# Designing a minibinder for a DUF7673 domain-containing protein

The target is a DUF7673 domain-containing protein from Pseudomonadota.

Target sequence: MNESTRTDQVASLEKLLRIATQSDTGQARVIATVLASCYNGYRFKVDLTDLRLLDTDLLEHVINVLRLDHSPVQEVHRYFKNGGQIWEQMIKDWGLEKPRRARD

Starting binder sequence: QSPQEIADEFYEAVMESGPAGMREAFEEFERMMEEAEEDDDDEDYEEREYFYRRGLRFMRYQYRRYLAQ

The predicted pose of the binder on its target:
Amino acid sequence: MNESTRTDQVASLEKLLRIATQSDTGQARVIATVLASCYNGYRFKVDLTDLRLLDTDLLEHVINVLRLDHSPVQEVHRYFKNGGQIWEQMIKDWGLEKPRRARD
Amino acid sequence: QSPQEIADEFYEAVMESGPAGMREAFEEFERMMEEAEEDDDDEDYEEREYFYRRGLRFMRYQYRRYLAQ
């Protein structure tokens, strides 16, 4: 069985980013947490059991993004103009950042 | 410059350098991370270490790809 191409994997990333930034669903929130973790694994952790909430087609897109980022030619946010700003806005809109301690 | 922005510059340098330039790109990355660590902003230290190790994994992957060609 053939693996997805890099072009297909980037298309999945683009679709998931669109869902994460333009939808207000529980599945969109899960997708946002995955994309945030690919972007910065120190700040953002993902509970893999949350993937059970995804429809099968969305899960396949997540898997494609993981394949893309397994063999990276660049960071996920660099596929998009102003990607860093897009990711940070997504993170803010979903409230994904953990509260920092006062000593921070 | 955030640890992530430093790492982004490193990834570009590695991808543009090929095998002959990878060592120089990594040495520059180390200098940038050391200079950032020497700032008084301890709040970023753990994130800098995370991106340093993420950059090492990235460089090893790119180098293995060159060897496989």
């Amino acid at each position: 069985m053939n693996e997805s191409t890099r072009t297909d994997q980037v298309a999945s990333l683009e679709k998931l980013l669109r869902i994460a930034t333009q939808s207000d669903t529980g599945q969109a929130r899960v997708i946002a947490t995955v994309l945030a973790s690919c972007y910065n694994g120190y700040r953002f952790k993902v509970d893999l059991t949350d993937l059970r909430l995804l429809d099968t087609d969305l899960l396949e897109h997540v898997i494609n993004v993981l394949r893309l980022d397994h063999s990276p030619v660049q960071e996920v946010h660099r596929y998009f103009k102003n990607g860093g700003q897009i990711w940070e806005q997504m993170i803010k809109d979903w409230g994904l950042e953990k509260p920092r301690r006062a000593r921070d | 410059q955030s640890p992530q922005e430093i790492a982004d510059e490193f990834y570009e340098a590695v991808m543009e350098s090929g095998p002959a330039g990878m060592r120089e790109a990594f040495e520059e990355f180390e200098r940038m991370m050391e200079e950032a660590e020497e700032d008084d902003d301890d709040e970023d230290y753990e994130e800098r270490e995370y991106f340093y190790r993420r950059g090492l994994r990235f460089m090893r992957y790119q180098y293995r790809r060159y060897l496989a060609q």

All structures and binding effects described here come from computation, not from experiment.

## Glu43Asp

The first design shortens the binder's loop residue Glu43, which only grazes target Arg100. The calculation is indifferent to the change, and the starting binder remains the parent sequence. Aspartate keeps the same charge and the same marginal contact.

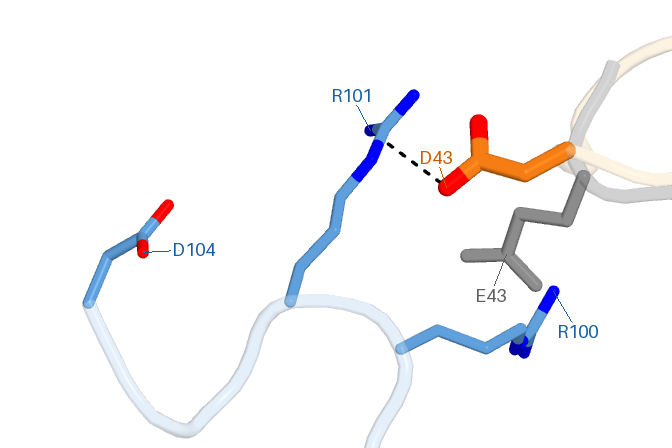
Glu43Asp near target Arg100, Arg101 and Asp104, with the old side chain in gray, the new one in orange and target residues in blue. Here and below, any dashes link polar atoms that lie close in one sampled model; the description keeps to bonds found in a majority of the models.

## Asp8Leu/Glu12Tyr/Arg54Leu

In the binder's first helix, Asp8 hydrogen-bonds to target His77 and Glu12 forms a salt bridge with target Arg78. In its third helix, Arg54 pairs with target Glu75 and hydrogen-bonds to the backbone of target Cys38 and Tyr39. Replacing them is strongly disfavored by the calculation. No reliable binding pose emerges, plausibly because the uncharged replacements cannot form those salt bridges.

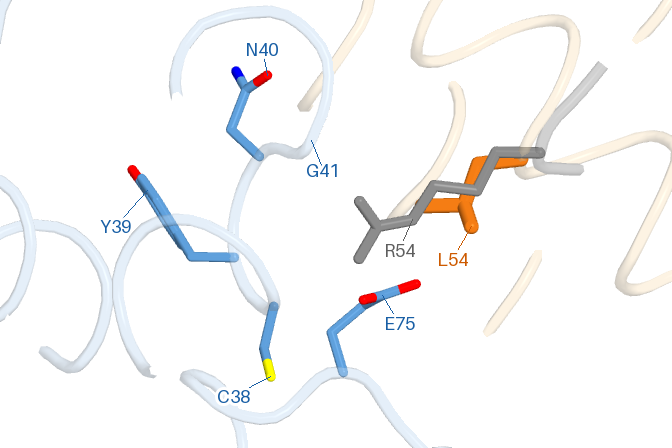
Arg54Leu, overlaid on the parent's pose, with target Cys38, Tyr39, Asn40, Gly41 and Glu75.

## Asp44Glu

This change lengthens Asp44, a binder loop residue with no lasting target contact. The calculation treats it as neutral, so the parent sequence stays. Glu44 makes no lasting contact either. The binder's Asp41 and Glu43 gain salt bridges to target Arg100, and Glu43 bonds to the backbone of target Arg101, without evident benefit.

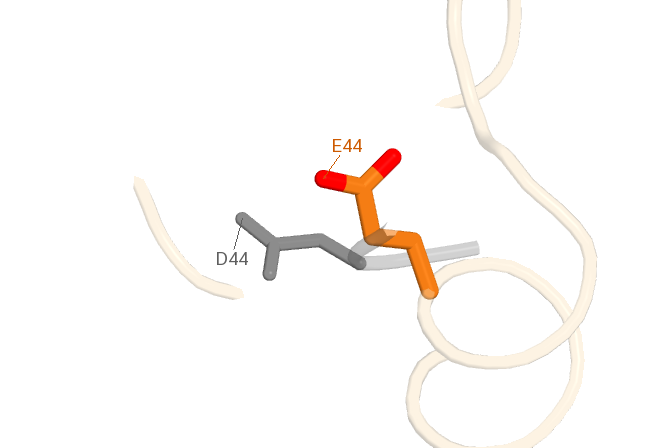
Asp44Glu, with no target residue close enough to be drawn.

## Phe58Asp

Phe58, in the binder's third helix, rests against target Pro72. Aspartate here is disfavored by the calculation. It has no stable target contact, and other contacts shift: binder Tyr11 leaves target Glu75 for the backbone of Pro72, binder Asp8 comes close to the like-charged Glu75, and binder Tyr50 loses its bond to target Gly41. A short, charged side chain is probably a poor partner for the nonpolar proline ring.

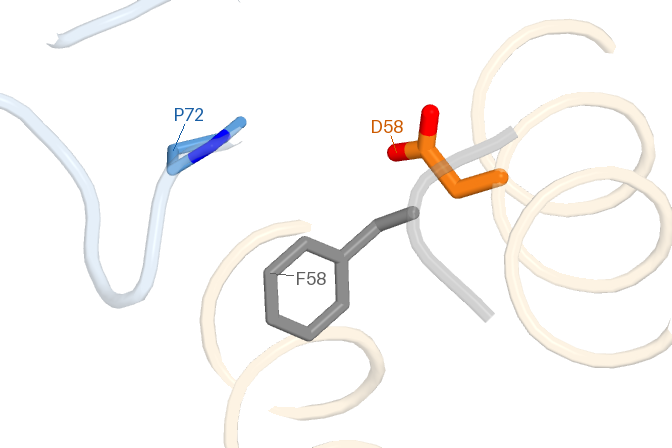
Phe58Asp beside target Pro72.

## Glu47Gln/Tyr50Phe/Tyr61Glu

These changes all fall in the binder's third helix. Glu47 hydrogen-bonds to target Asn40 and lies against Tyr42; Tyr50 bonds to the backbone of target Gly41 and covers Gly41 and Tyr42; Tyr61 rests on target Ser71 and Pro72. The design is heavily disfavored, and its placement on the target is uncertain. Removing a charge, deleting a hydroxyl and swapping a ring for an acid could each contribute.

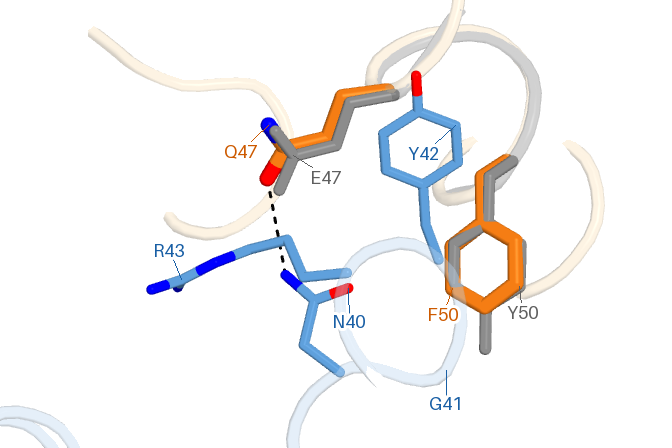
Glu47Gln and Tyr50Phe with target Asn40, Gly41, Tyr42 and Arg43.

## Tyr50Glu

Here the only change is to binder Tyr50, which lies over target Gly41 and Tyr42 and bonds to the glycine's backbone. The calculation strongly disfavors it and finds no dependable pose. Glycine leaves its backbone exposed to a flat ring, and glutamate likely can neither cover that surface nor donate a hydrogen bond.

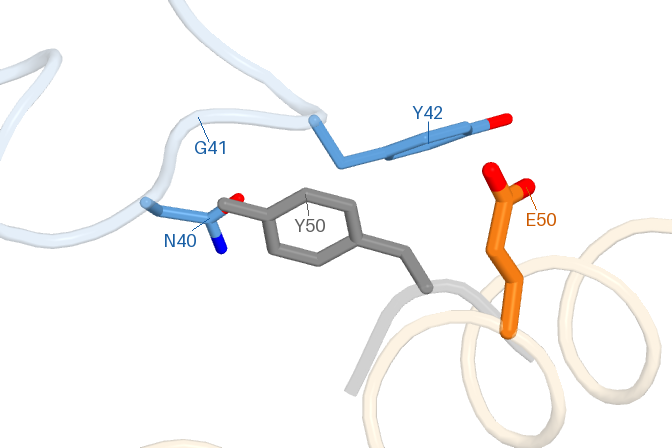
Tyr50Glu, overlaid on the parent's pose, with target Asn40, Gly41 and Tyr42.

## Tyr66Phe

Tyr66, near the end of the binder's third helix, has no consistent target contact. Removing its hydroxyl is neither favored nor disfavored, and the parent sequence is kept. Phe66 also stays clear of the target, which probably explains the indifference.

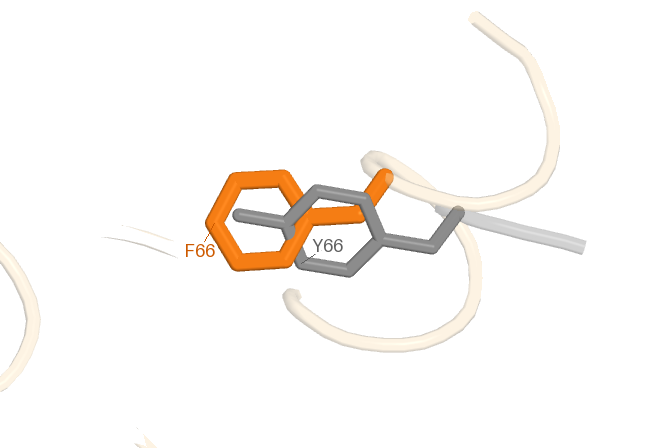
Tyr66Phe, with no target residue near enough to be shown.

## Glu43Asn

This design removes the charge from binder Glu43, which brushes target Arg100. The calculation has no real preference, and the change is not retained. Asn43 has no persistent contact, while binder Gln4 settles against target Asn40. The loop's charge here seems to contribute little.

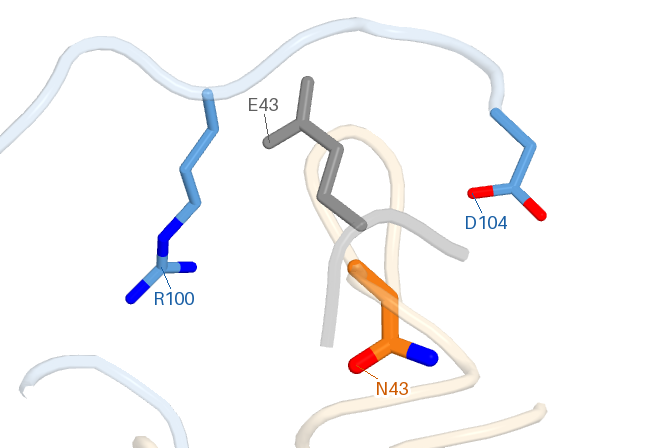
Glu43Asn near target Arg100 and Asp104.

## Gln4His/Glu47Trp/Phe58Gln

Gln4, early in the binder's first helix, lies against target Tyr39 and hydrogen-bonds to its backbone. It changes along with Glu47, which meets target Asn40 and Tyr42, and Phe58, which meets target Pro72. The combination is strongly disfavored by the calculation. With no trustworthy pose, the cause is unresolved, though histidine and tryptophan may be unable to reproduce the original hydrogen bonds.

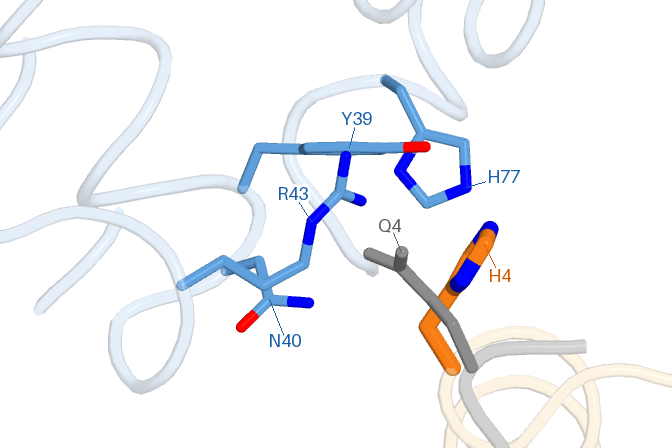
Gln4His with target Tyr39, Asn40, Arg43 and His77.

## Arg54Ala

Binder Arg54 links target Glu75 to the backbone of target Cys38 and Tyr39. Trimming it to alanine is disfavored by the calculation, and the pose becomes uncertain. Arginine's long reach, positive charge and ability to donate hydrogen bonds probably let it join these separate stretches of the target, which a methyl group cannot do.

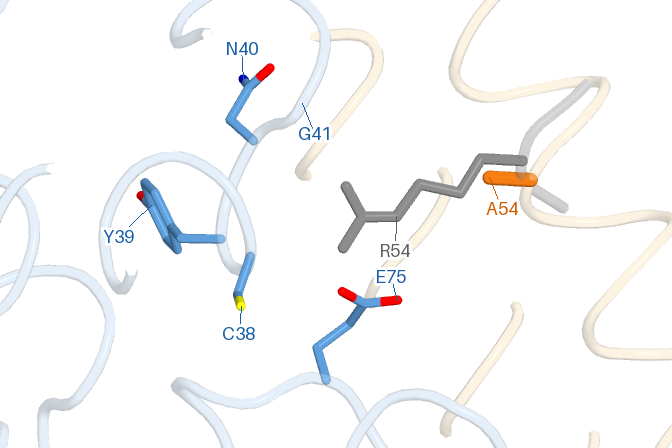
Arg54Ala with target Cys38, Tyr39, Asn40, Gly41 and Glu75.

## Asp8Ser/Glu47Trp/Phe51Tyr

On the binder, Asp8 bonds to target His77, Glu47 contacts target Asn40 and Tyr42, and Phe51 leans on Asn40 from the third helix. The calculation disfavors these changes by a wide margin and cannot place the binder reliably. Added bulk around target Asn40 may be responsible, as may a serine too short to reach His77.

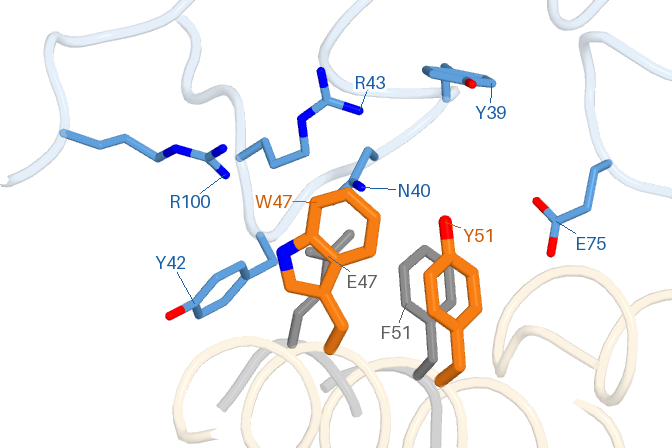
Glu47Trp and Phe51Tyr with target Tyr39, Asn40, Tyr42, Arg43, Glu75 and Arg100.

## Glu12Arg/Arg54Val/Phe58Trp

Binder Glu12 and Arg54 form salt bridges with target Arg78 and Glu75, respectively, and binder Phe58 sits on target Pro72. This design is sharply disfavored, with no well-defined pose. Arg12 would face a like charge, Val54 cannot pair with an acid, and Trp58 needs more room, but their effects cannot be separated.

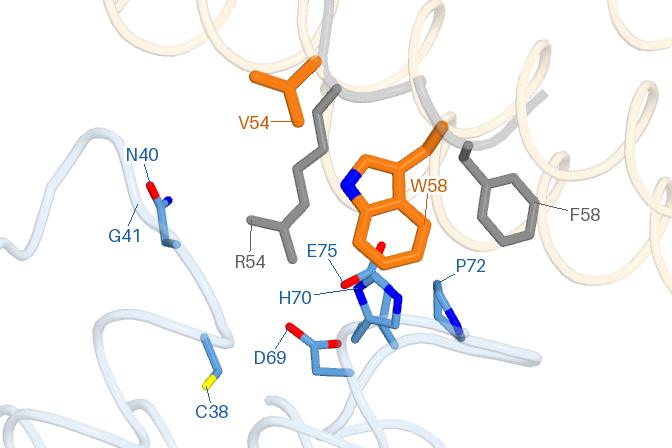
Arg54Val and Phe58Trp, overlaid on the parent's pose, with target Cys38, Asn40, Gly41, Asp69, His70, Pro72 and Glu75.

## Glu47Leu

Leucine replaces binder Glu47, which bonds to target Asn40 and lies along target Tyr42. The change is disfavored by the calculation, and no secure pose results. Nonpolar contact alone appears insufficient here. Since every replacement tried at this position removes the carboxylate, that group may be what matters.

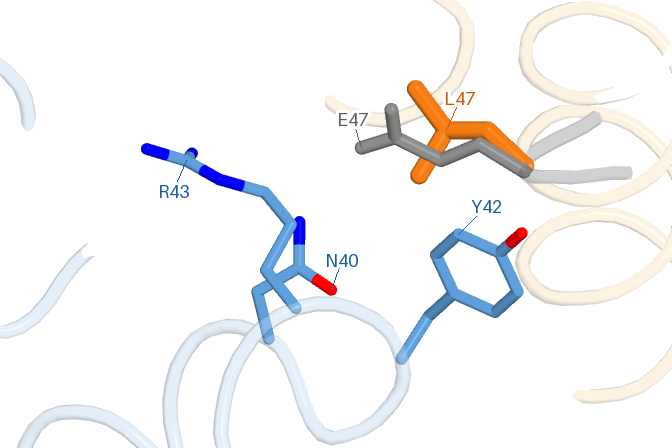
Glu47Leu with target Asn40, Tyr42 and Arg43.

## Met15Gln/Phe58Val/Tyr61Leu

Met15, in the binder's first helix, just reaches target Val73, while binder Phe58 rests on target Pro72 and binder Tyr61 on Ser71 and Pro72. The calculation rates the design about level with the parent sequence, which stays.

Gln15 lies against target Val73 and bonds to its backbone, Val58 loses regular contact, and Leu61 keeps to target Ser71. Binder Arg65 gains a backbone bond to Ser71 as binder Gln62 loses its bond to Pro72. Gains and losses may cancel, and the ring at position 58 is evidently dispensable in this combination.

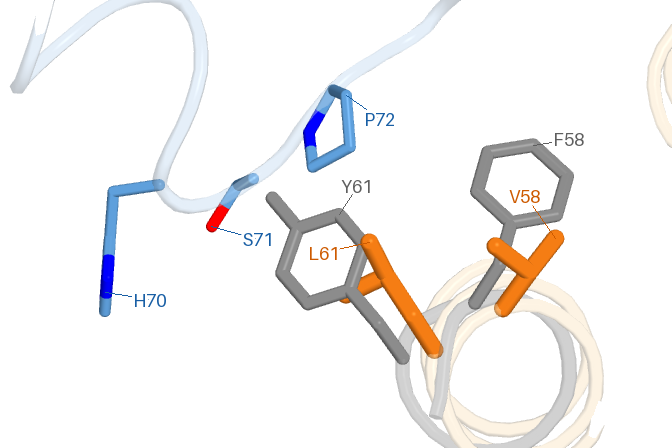
Tyr61Leu and Phe58Val with target His70, Ser71 and Pro72.

## Tyr50Trp/Tyr61His/Gln62Glu

Binder Tyr50 covers target Gly41 and Tyr42, Tyr61 lies on target Ser71 and Pro72, and Gln62 hydrogen-bonds to the backbone of Pro72. Changing them together is disfavored by the calculation and leaves the pose in doubt. Tryptophan lacks tyrosine's hydroxyl and glutamate lacks glutamine's donor group, so the backbone bonds may suffer, though no one change can be blamed.

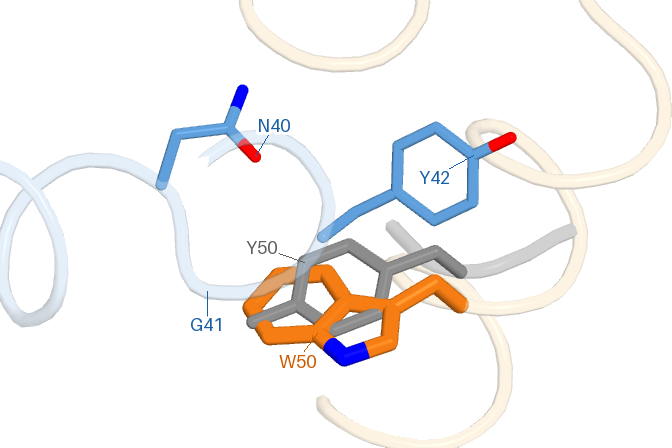
Tyr50Trp with target Asn40, Gly41 and Tyr42.

## Met15Gln/Glu43Asp/Tyr61Leu

Binder Met15 and Glu43 make glancing contact with target Val73 and Arg100, respectively, and binder Tyr61 rests on target Ser71 and Pro72. The design is favored by the calculation and becomes the parent sequence, carrying all three changes forward.

Asp43 forms a salt bridge with target Arg101, Gln15 skims target Val73 and Gln74, and Leu61 skims target His70 and Pro72. These mostly light contacts do not clearly explain the gain. Glu43Asp was neutral alone, and the other changes were neutral alongside Phe58Val, so keeping Phe58 may help, or the changes may work together.

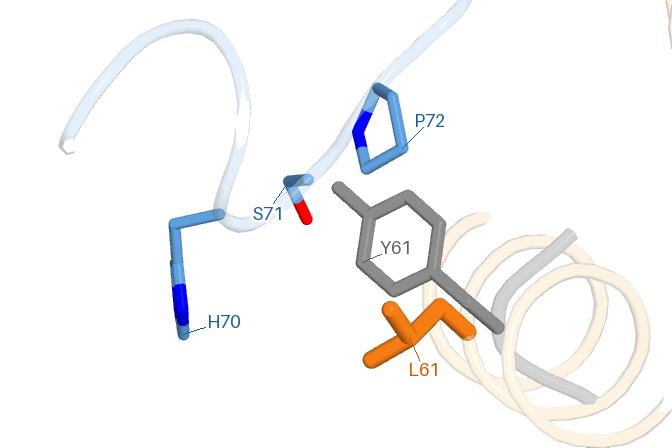
Tyr61Leu with target His70, Ser71 and Pro72.

## Gln4Phe/Glu47Trp/Tyr50Phe

In the parent sequence, Gln4 now bonds to target Asn40 as well as the backbone of Tyr39. Binder Glu47 also bonds to Asn40, and binder Tyr50 to the backbone of target Gly41. The calculation strongly disfavors these replacements and yields no convincing pose. The likely reason is that the new rings cannot recreate the hydrogen bonds along this stretch of the target.

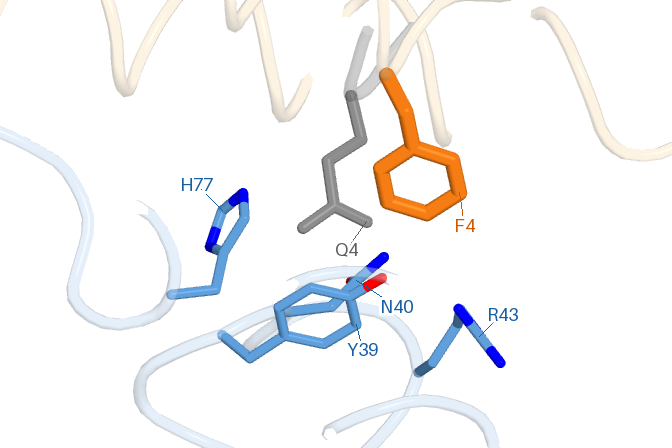
Gln4Phe, overlaid on the parent's pose, with target Tyr39, Asn40, Arg43 and His77.

## Tyr11Met

Tyr11, in the binder's first helix, lies against target Glu75, though the parent sequence lacks the starting binder's hydrogen bond between them. Methionine here is strongly favored by the calculation and is carried into the parent sequence.

Met11 keeps the contact with target Glu75, while binder Gln4 gains packing against target Asn40 and binder Phe58 against target Gln74. A slimmer, flexible side chain may let the neighboring residues settle more closely onto the target.

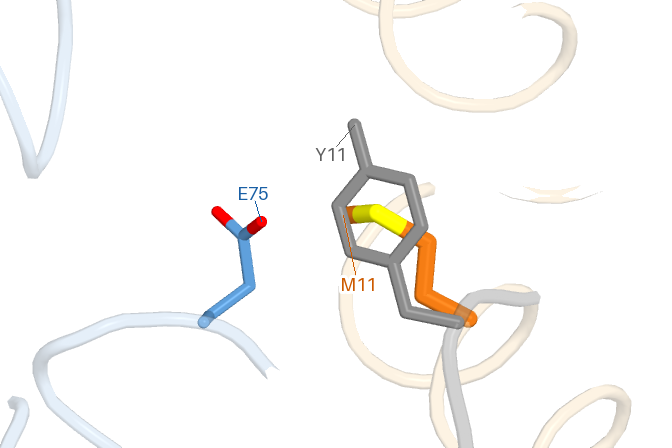
Tyr11Met beside target Glu75.

## Gln4Glu/Tyr50Gln/Arg54Glu

Binder Gln4 bonds to target Tyr39 and Asn40, Tyr50 covers target Gly41 and Tyr42, and Arg54 connects the backbone of target Cys38 with Glu75. The design is heavily disfavored by the calculation, so the parent sequence stands. No reliable pose is found. Glu54 would probably repel target Glu75, while the other changes remove a hydrogen-bond donor and a ring.

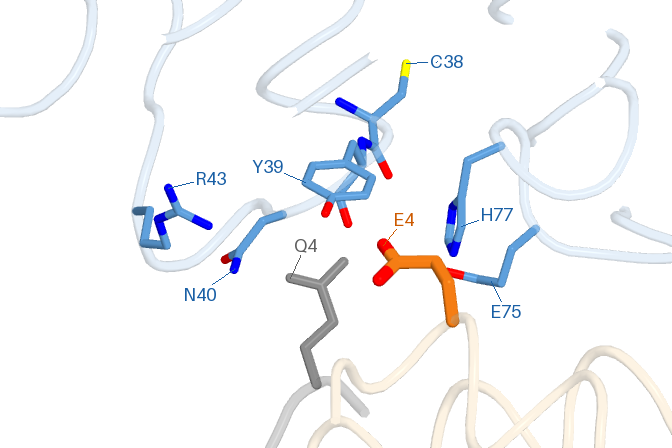
Gln4Glu, overlaid on the parent's pose, with target Cys38, Tyr39, Asn40, Arg43, Glu75 and His77.

## The resulting binder and what the predictions favor

The best design is Tyr11Met/Met15Gln/Glu43Asp/Tyr61Leu. It is strongly favored over the starting binder, and its interface is predicted with confidence.

Final binder sequence: QSPQEIADEFMEAVQESGPAGMREAFEEFERMMEEAEEDDDDDDYEEREYFYRRGLRFMRLQYRRYLAQ

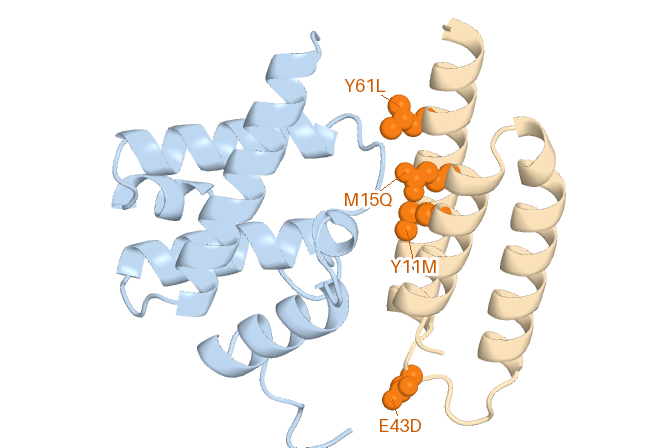
The whole final complex, with the target in pale blue, the binder in pale orange and side chains that differ from the start as orange spheres.

The predictions favor a binder that spans two stretches of the target, Cys38 to Tyr42 and Ser71 to Arg78. Single changes give the clearest support to binder Tyr50, a hydrogen-bonding ring over target Gly41 and Tyr42; Arg54, a long cation between target Cys38 and Glu75; and Glu47, an acid beside target Asn40. They also favor flexible methionine over tyrosine at binder position 11, against target Glu75, and phenylalanine over aspartate at position 58, against target Pro72.

Other binder residues are supported less directly. Gln4 bonds to target Tyr39 and Asn40, the acids Asp8 and Glu12 meet target His77 and Arg78, Glu46 bonds to target Tyr42, and Phe51 lies on target Asn40. Along the target's Ser71 to Val73 loop, binder Leu61 provides packing while Gln15, Gln62 and Arg65 bond to the backbone. The conservative single changes at binder positions 43, 44 and 66 make little predicted difference.

The predictions argue against placing acids at binder positions 50 or 58, stripping the charge from Glu47 or Arg54, and exchanging several of the central hydrogen-bonding residues for nonpolar side chains at once.